Reading a nanobody's interface with a LysM domain, one variant at a time

The surface that this binder covers is a mixed one. Acidic loops lie beside an exposed tyrosine, a lysine stands out from a helix, and between them runs a shallow nonpolar patch built from helix and loop residues. The target is a LysM domain-containing protein from the Terrabacteria group; LysM domains are best known for binding sugar chains such as those of bacterial cell walls. The binder is a nanobody, a single antibody domain that reaches its target mainly through three loops, CDR1, CDR2 and CDR3.

Everything here, structures and outcomes alike, comes from computation; no effect has been checked at the bench. Residues are numbered sequentially along each chain as shown, not by an antibody scheme.

Target sequence: MIPAHPDAKPATNSTVQKYTVQEGDDLYSIAQQFYGDVKLAGMIYQANKKVLGGDPDTLTPGIELTLPSR
Starting binder sequence: QVQLQESGGGLVQAGGSLRLSCAASEHIDDISLTGWFRQAPGKEREFVAAIRWKNGRTYYADSVKGRFTISRDNAKRTQYLQMSSLKPEDTAVYYCAALTKSFPGLGDDFGAYWGQGTQVTVSS

In the starting model, CDR2 faces the acidic side. The binder's Arg52 forms salt bridges with the target's Asp26 and Asp57, Arg57 pairs with Asp26, and Tyr59 lies over Tyr28, Ser29 and Val38. CDR1 adds Ser32 and Leu33 near Tyr28. From CDR3, Leu99 packs against the target's Lys39, helped by framework residues Phe37 and Trp114. Each variant below is built on the parent sequence, meaning the best design up to that point.

What happens if CDR2 takes Arg52Lys/Arg57Tyr while CDR3 takes Leu106Asp? The combination is predicted to be severely harmful. In the parent sequence, Arg57 forms a salt bridge with the target's Asp26 and its side chain hydrogen-bonds to the backbone of Gly24; Leu106 has no lasting contact. The variant's pose is too uncertain to read new contacts. A likely factor is that tyrosine carries no positive charge to offer Asp26.

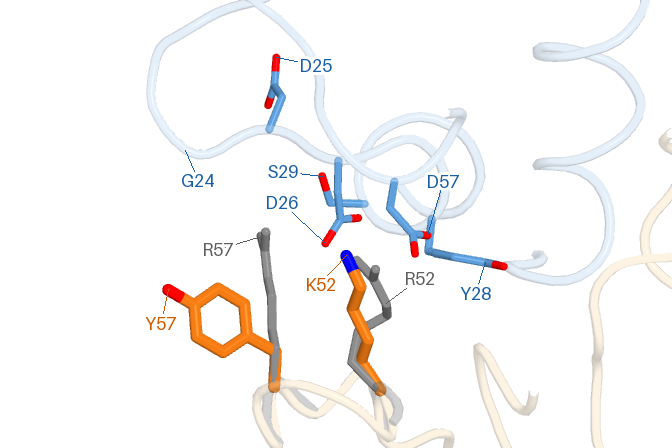
Arg52Lys and Arg57Tyr laid onto the earlier design's pose, with the old side chains gray, the new ones orange, and the target's Gly24, Asp25, Asp26, Tyr28, Ser29 and Asp57 blue. These views use one predicted model apiece and draw its polar contacts as dashes; the description keeps to bonds found in a majority of the models.

And if Arg57 becomes leucine, with a change in CDR3, as Arg57Leu/Gly105His? This pair is predicted to be harmful. Gly105 only grazes the target's Lys39 in the parent sequence, whereas Arg57 is a main partner of Asp26. No reliable placement emerges for the new side chains. Leucine is nonpolar, so it probably cannot replace the lost salt bridge, though the histidine may share the blame.

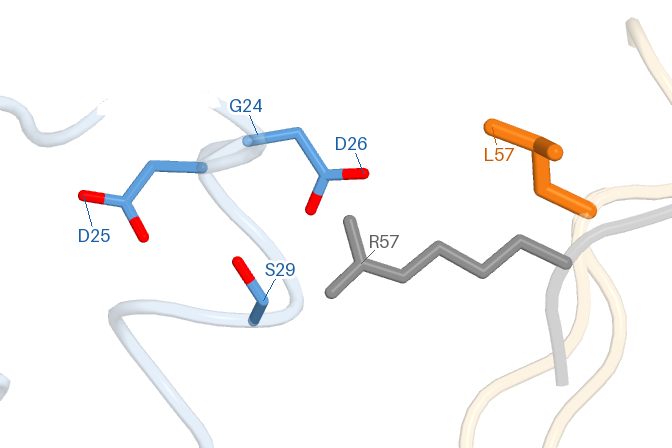
Arg57Leu beside the target's Gly24, Asp25, Asp26 and Ser29.

Can the tip of CDR3 take a large ring, in Gly105Phe/Leu106Asn? The substitutions are predicted to be harmless, leaving the parent sequence in place. Phe105 now packs on the target's Tyr45 and Pro56, and its backbone hydrogen-bonds to Gln46. Asn106 makes only a light contact with Gln46, while the binder's Phe103 settles on Lys39. Why these added contacts bring no predicted gain is not clear from the model.

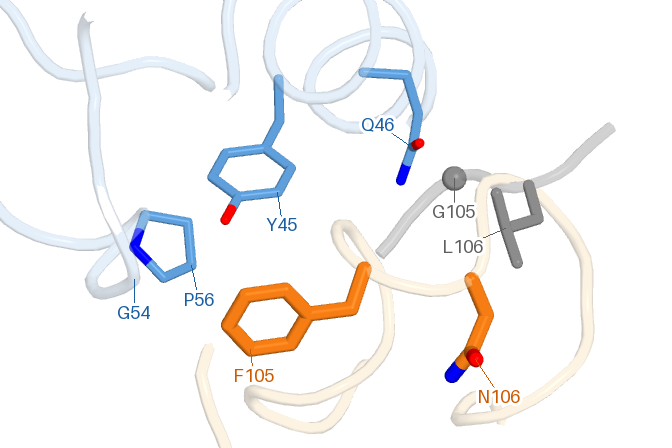
Gly105Phe and Leu106Asn, with the old binder laid onto the new pose, near the target's Tyr45, Gln46, Gly54 and Pro56.

How does the interface respond to Tyr59Ser/Lys101Tyr? The modelled interface deteriorates sharply. Tyr59, in CDR2, had hydrogen-bonded to the target's Asp26 and packed against Asp26, Tyr28, Ser29 and Val38; Lys101 had no steady contact. The model cannot place the variant with confidence. Serine is much smaller and has no ring, so it probably leaves most of that surface uncovered.

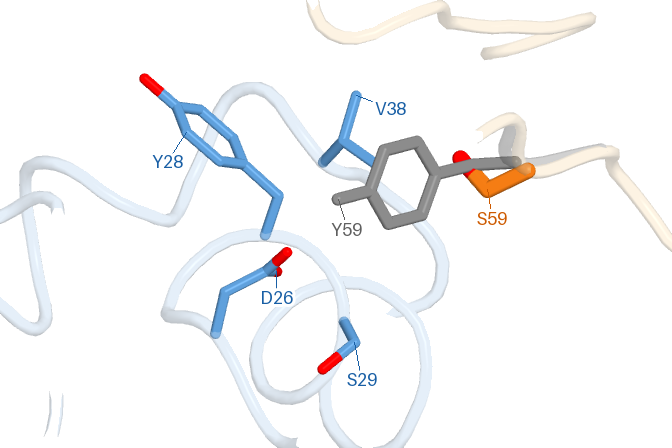
Tyr59Ser laid onto the earlier design's pose, with the target's Asp26, Tyr28, Ser29 and Val38.

What does Ser32Ala/Leu33Arg/Arg57Gly do across CDR1 and CDR2? Together, the three are predicted to be severely harmful. Ser32 had hydrogen-bonded to the target's Tyr28, Leu33 had packed on Tyr28 and Val38, and Arg57 had bound Asp26 and Gly24. None has a dependable new position. All three edits swap out working contacts, and the loss of Arg57's charge is one plausible cause among them.

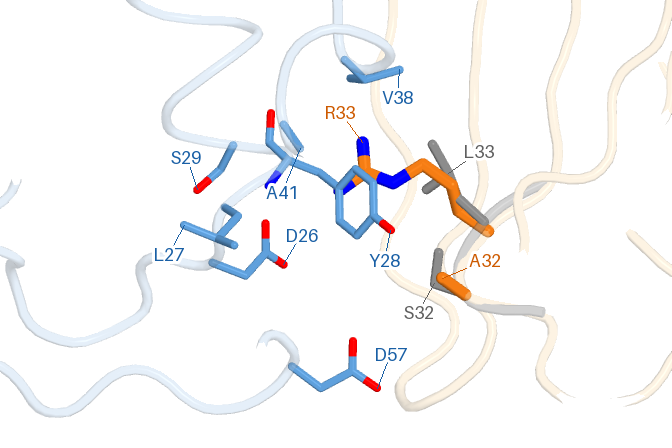
Ser32Ala and Leu33Arg laid onto the earlier design's pose, with the target's Asp26, Leu27, Tyr28, Ser29, Val38, Ala41 and Asp57.

Does a shorter positive side chain serve at position 52, in Arg52Lys/Pro104Ala? The pair is predicted to be harmless, no better than the parent sequence. Lys52 keeps a salt bridge with the target's Asp26 but gives up the one with Asp57 and the packing on Tyr28. Ala104 brushes Gln46 where Pro104 brushed Gly42, and the backbone of Phe103 gains a hydrogen bond to Gln46. Keeping the positive charge may be what limits the damage.

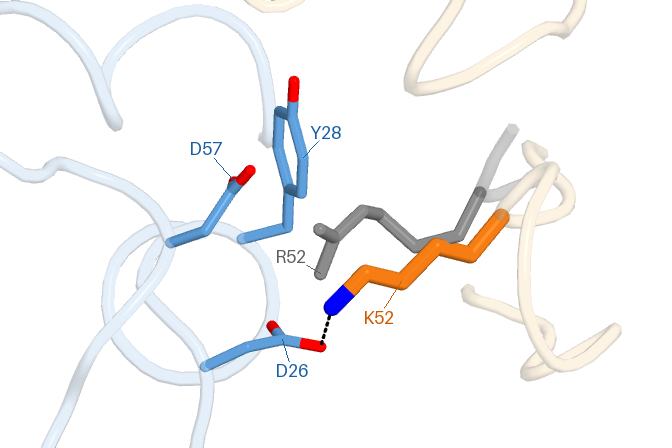
Arg52Lys facing the target's Asp26, Tyr28 and Asp57.

What if the charge at position 52 is reversed, in Arg52Glu/Leu106Trp? The variant is predicted to be severely harmful. Arg52 had been paired with the target's Asp26 and Asp57, while Leu106 had no steady partner. The new pose is unreliable, so the contacts of Trp106 are unknown. Placing a negative glutamate near two aspartates would be expected to cause repulsion.

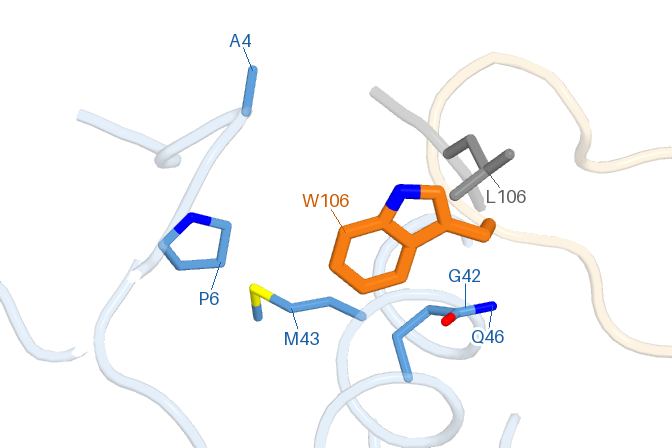
Leu106Trp near the target's Ala4, Pro6, Gly42, Met43 and Gln46.

Could aromatic side chains take over in Arg52Tyr/Leu99Asn/Pro104Phe? This set is predicted to be harmless overall, and the parent sequence stands. The whole pose shifts. Phe104 fills the patch formed by the target's Leu27, Tyr28, Ala41, Gly42, Tyr45 and Pro56, and Tyr52 packs on Tyr28 and both aspartates, with a hydrogen bond to Asp57. In exchange, Asn99 leaves Lys39, Leu33 leaves Val38, and Tyr60 loses its backbone hydrogen bond to Gln32. The gains and losses may roughly cancel.

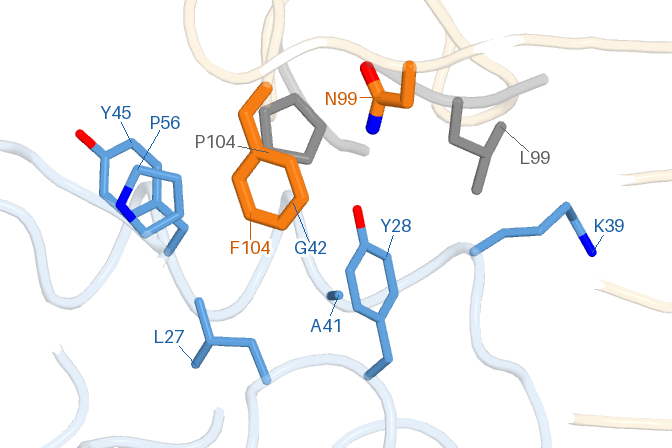
Leu99Asn and Pro104Phe with the target's Leu27, Tyr28, Lys39, Ala41, Gly42, Tyr45 and Pro56.

What becomes of the acidic side with Arg52Lys/Arg57Ser/Gly105Phe? The modelled interface deteriorates severely. Arg57's salt bridge with the target's Asp26 cannot be made by serine, and no trustworthy pose shows what replaces it. Lysine at 52 and phenylalanine at 105 were each tolerated in other company, so the uncharged serine is a reasonable suspect, though not an isolated one.

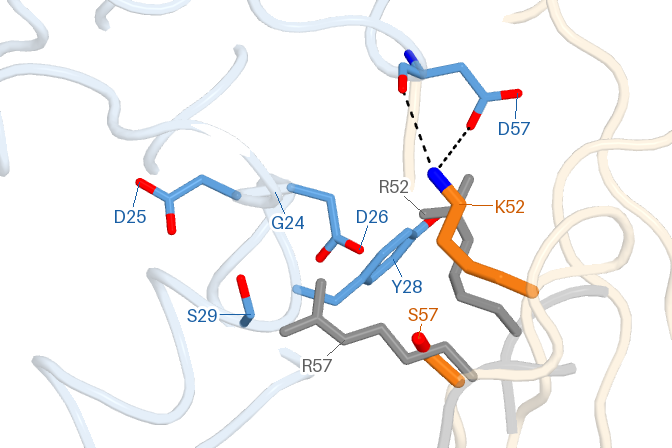
Arg52Lys and Arg57Ser by the target's Gly24, Asp25, Asp26, Tyr28, Ser29 and Asp57.

Is there room for a bigger residue in CDR1, in Ser32Tyr/Gly105Ala? The pair is predicted to be harmful. Ser32 is a small residue that hydrogen-bonds to the target's Tyr28 and rests against it; Gly105 only skims Lys39. The variant has no settled pose. Tyrosine's bulk may crowd this close contact, but alanine at 105 cannot be excluded as a cause.

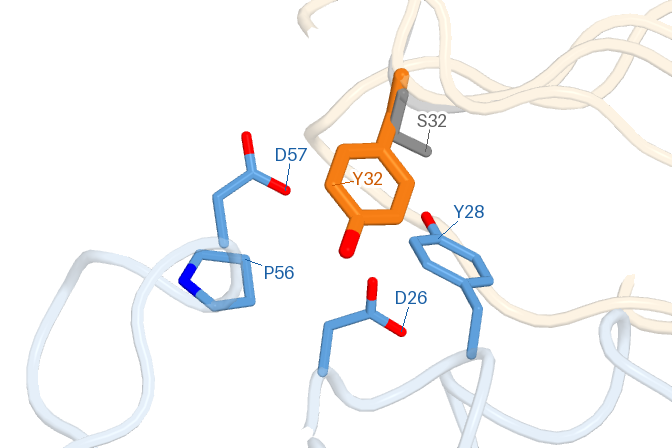
Ser32Tyr laid onto the earlier design's pose, with the target's Asp26, Tyr28, Pro56 and Asp57.

What does a wider ring in CDR3 do, in Phe103Trp/Phe110Asp? The pair is predicted to be helpful, and it becomes the new parent sequence. Phe103 had no steady contact. Trp103 packs into the target's patch of Leu27, Tyr28, Ala41, Gly42, Tyr45 and Pro56, and its backbone hydrogen-bonds to Gln46. Position 110 touches nothing before or after. The large aromatic surface of tryptophan suits a nonpolar patch, which probably accounts for much of the gain.

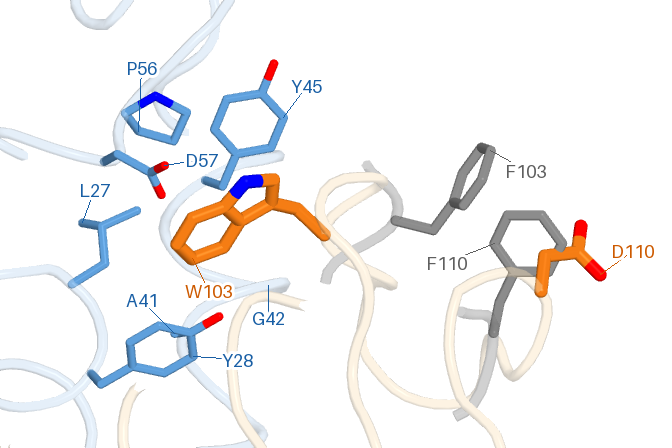
Phe103Trp and Phe110Asp with the target's Leu27, Tyr28, Ala41, Gly42, Tyr45, Pro56 and Asp57.

How does the new parent sequence take Lys54Arg/Pro104Ser/Ala112Asp? These substitutions are predicted to be helpful, and all three are carried forward. Arg54 stays lightly against the target's Asp57, and Ser104 grazes Gln46 instead of Gly42 and Met43. The clearest change is at position 112, where alanine made no contact and aspartate forms a salt bridge with Lys39. That pairing of opposite charges is the likeliest contributor, though the three were not separated.

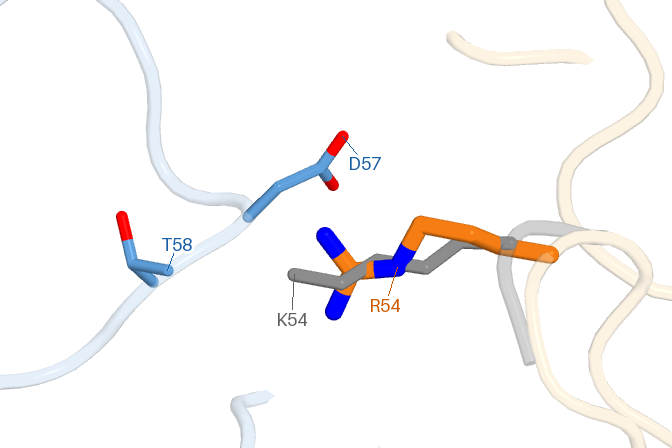
Lys54Arg near the target's Asp57 and Thr58.

Can CDR3 be filled out beside Trp103, in Ser104Leu/Gly105Lys? The pair is predicted to be harmful. Both newcomers find partners: Leu104 packs on the target's Tyr28, Ala41 and Pro56, and Lys105 packs on Tyr45 and Pro56 and reaches the backbone of Gly54. Yet Trp103 loses its packing on Leu27, Tyr28 and Ala41. The larger side chains seem to compete with the tryptophan for the same patch.

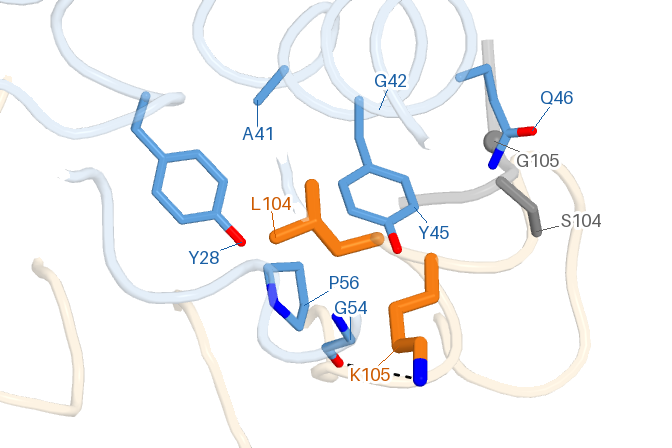
Ser104Leu and Gly105Lys, with the old binder laid onto the new pose, near the target's Tyr28, Ala41, Gly42, Tyr45, Gln46, Gly54 and Pro56.

What if aspartate 112 is given up, in Ser104Thr/Asp112Ser? The modelled interface deteriorates. Ser112 makes no steady contact, so the salt bridge with the target's Lys39 is gone, and the neighbouring Asp108 and Asp109 lose their contacts with Lys39 as well. Thr104 still makes only light contacts, and Arg54 gains a hydrogen bond to the backbone of Asp57. Less negative charge around Lys39 is the probable reason.

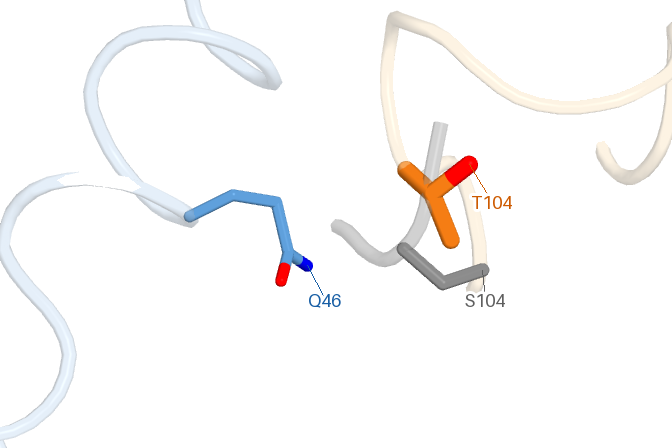
Ser104Thr near the target's Gln46.

Do Ser32Asn/Leu106Lys alter the picture? They are predicted to be harmless, with no gain to carry forward. Asn32 keeps the hydrogen bond to the target's Tyr28. Lys106 gives up Leu106's packing on Met43 and finds no steady partner. Asparagine is polar like serine, which may be why the CDR1 contact survives.

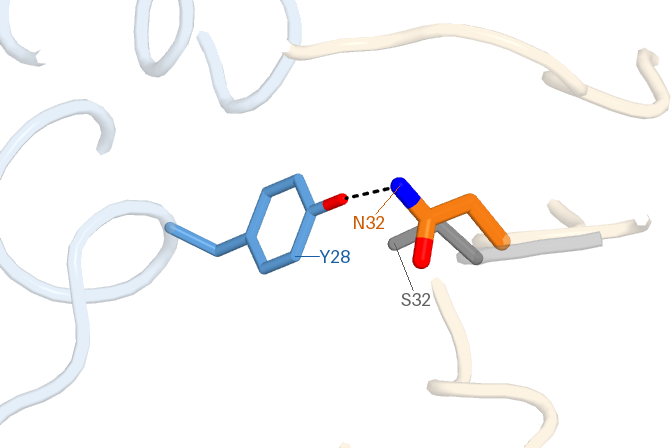
Ser32Asn beside the target's Tyr28.

Does tyrosine work at position 52 in this parent sequence, in Arg52Tyr/Leu99Val? The combination is predicted to be severely harmful. Arg52 had held the target's Asp26 and Asp57, and Leu99 had lightly touched Lys39. The model settles on no clear pose. Loss of the positive charge may matter, but tyrosine was tolerated here earlier, in a shifted pose with Phe104, so it cannot be the whole story.

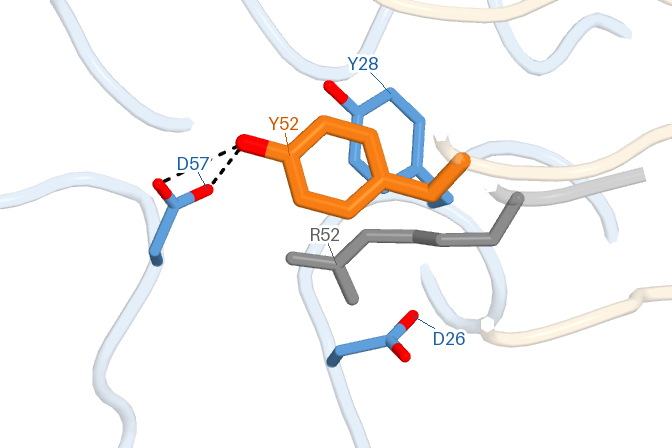
Arg52Tyr facing the target's Asp26, Tyr28 and Asp57.

What about Tyr59Val/Asp108Gln? This variant is predicted to be severely harmful. Tyr59 had spanned the target's Asp26, Tyr28, Ser29 and Val38, and the backbone of Asp108 had hydrogen-bonded to Lys39. No firm placement is available for either replacement. Valine, like the serine tried earlier, lacks the aromatic ring, which probably costs much of the packing.

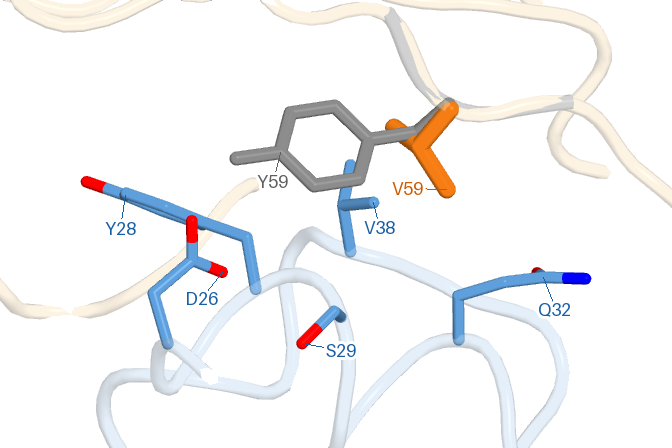
Tyr59Val laid onto the earlier design's pose, with the target's Asp26, Tyr28, Ser29, Gln32 and Val38.

And what do Asn55Asp/Leu99Ile do? The pair is predicted to be helpful, and both substitutions are kept. Ile99 packs on the target's Lys39, which Leu99 barely reached, while position 55 touches nothing in either version. Elsewhere, Ser102 gains a hydrogen bond to Tyr28 and Arg54 one to the backbone of Asp57, as Ser32 loses its bond to Tyr28 and Arg52 its salt bridge with Asp57. The better packing at 99 may help, but the contacts do not settle how much each edit contributes.

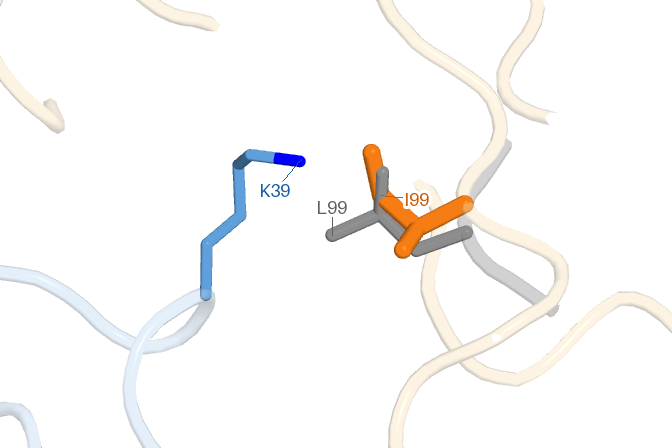
Leu99Ile against the target's Lys39.

This last variant is the overall best, and it is predicted to be far better than the starting design.

Final binder sequence: QVQLQESGGGLVQAGGSLRLSCAASEHIDDISLTGWFRQAPGKEREFVAAIRWRDGRTYYADSVKGRFTISRDNAKRTQYLQMSSLKPEDTAVYYCAAITKSWSGLGDDDGDYWGQGTQVTVSS

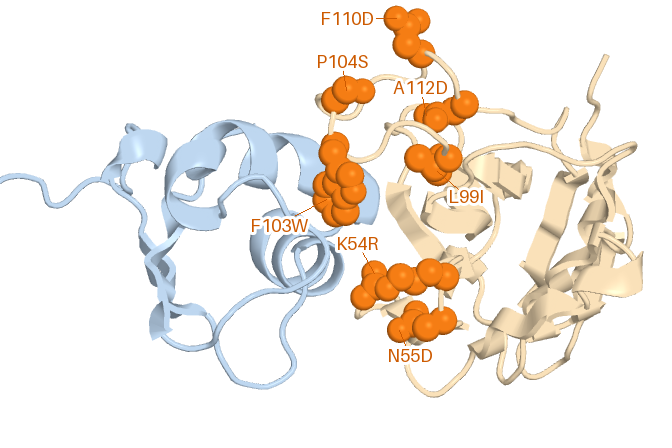
The whole final complex, with the target pale blue, the binder pale orange, and the side chains that differ from the start shown as orange spheres.

What, then, does this target want from a binder? The predictions favor matching each part of its surface with a different chemistry. Against the acidic loops, they favor positive charge from CDR2. Arginine at 57 is the firmest case: tyrosine, leucine, glycine and serine all came out harmful there, though always alongside other edits. Position 52 is more forgiving. Arginine is kept in the best design, while lysine and tyrosine were each harmless in one setting and part of severely harmful sets in others. Glutamate, tried once, is best avoided.

Over the target's Tyr28, Ser29 and Val38, the predictions favor a tyrosine at 59; neither serine nor valine could stand in, again in combination with other changes. At 32, a small polar residue looks sufficient, since asparagine was tolerated.

For the nonpolar patch around the target's Leu27, Tyr28, Ala41, Tyr45 and Pro56, they favor one large aromatic side chain, supplied by Trp103, with small neighbors at 104 and 105. Crowding that tryptophan is the thing to avoid.

Around the target's Lys39, they favor negative charge together with nonpolar packing. Asp112 arrived in a helpful set and left in a harmful one, which supports it without proving it, and Ile99 adds packing beside it. Finally, extra contacts are not a goal in themselves: several variants gained them and were predicted to be no better, or worse.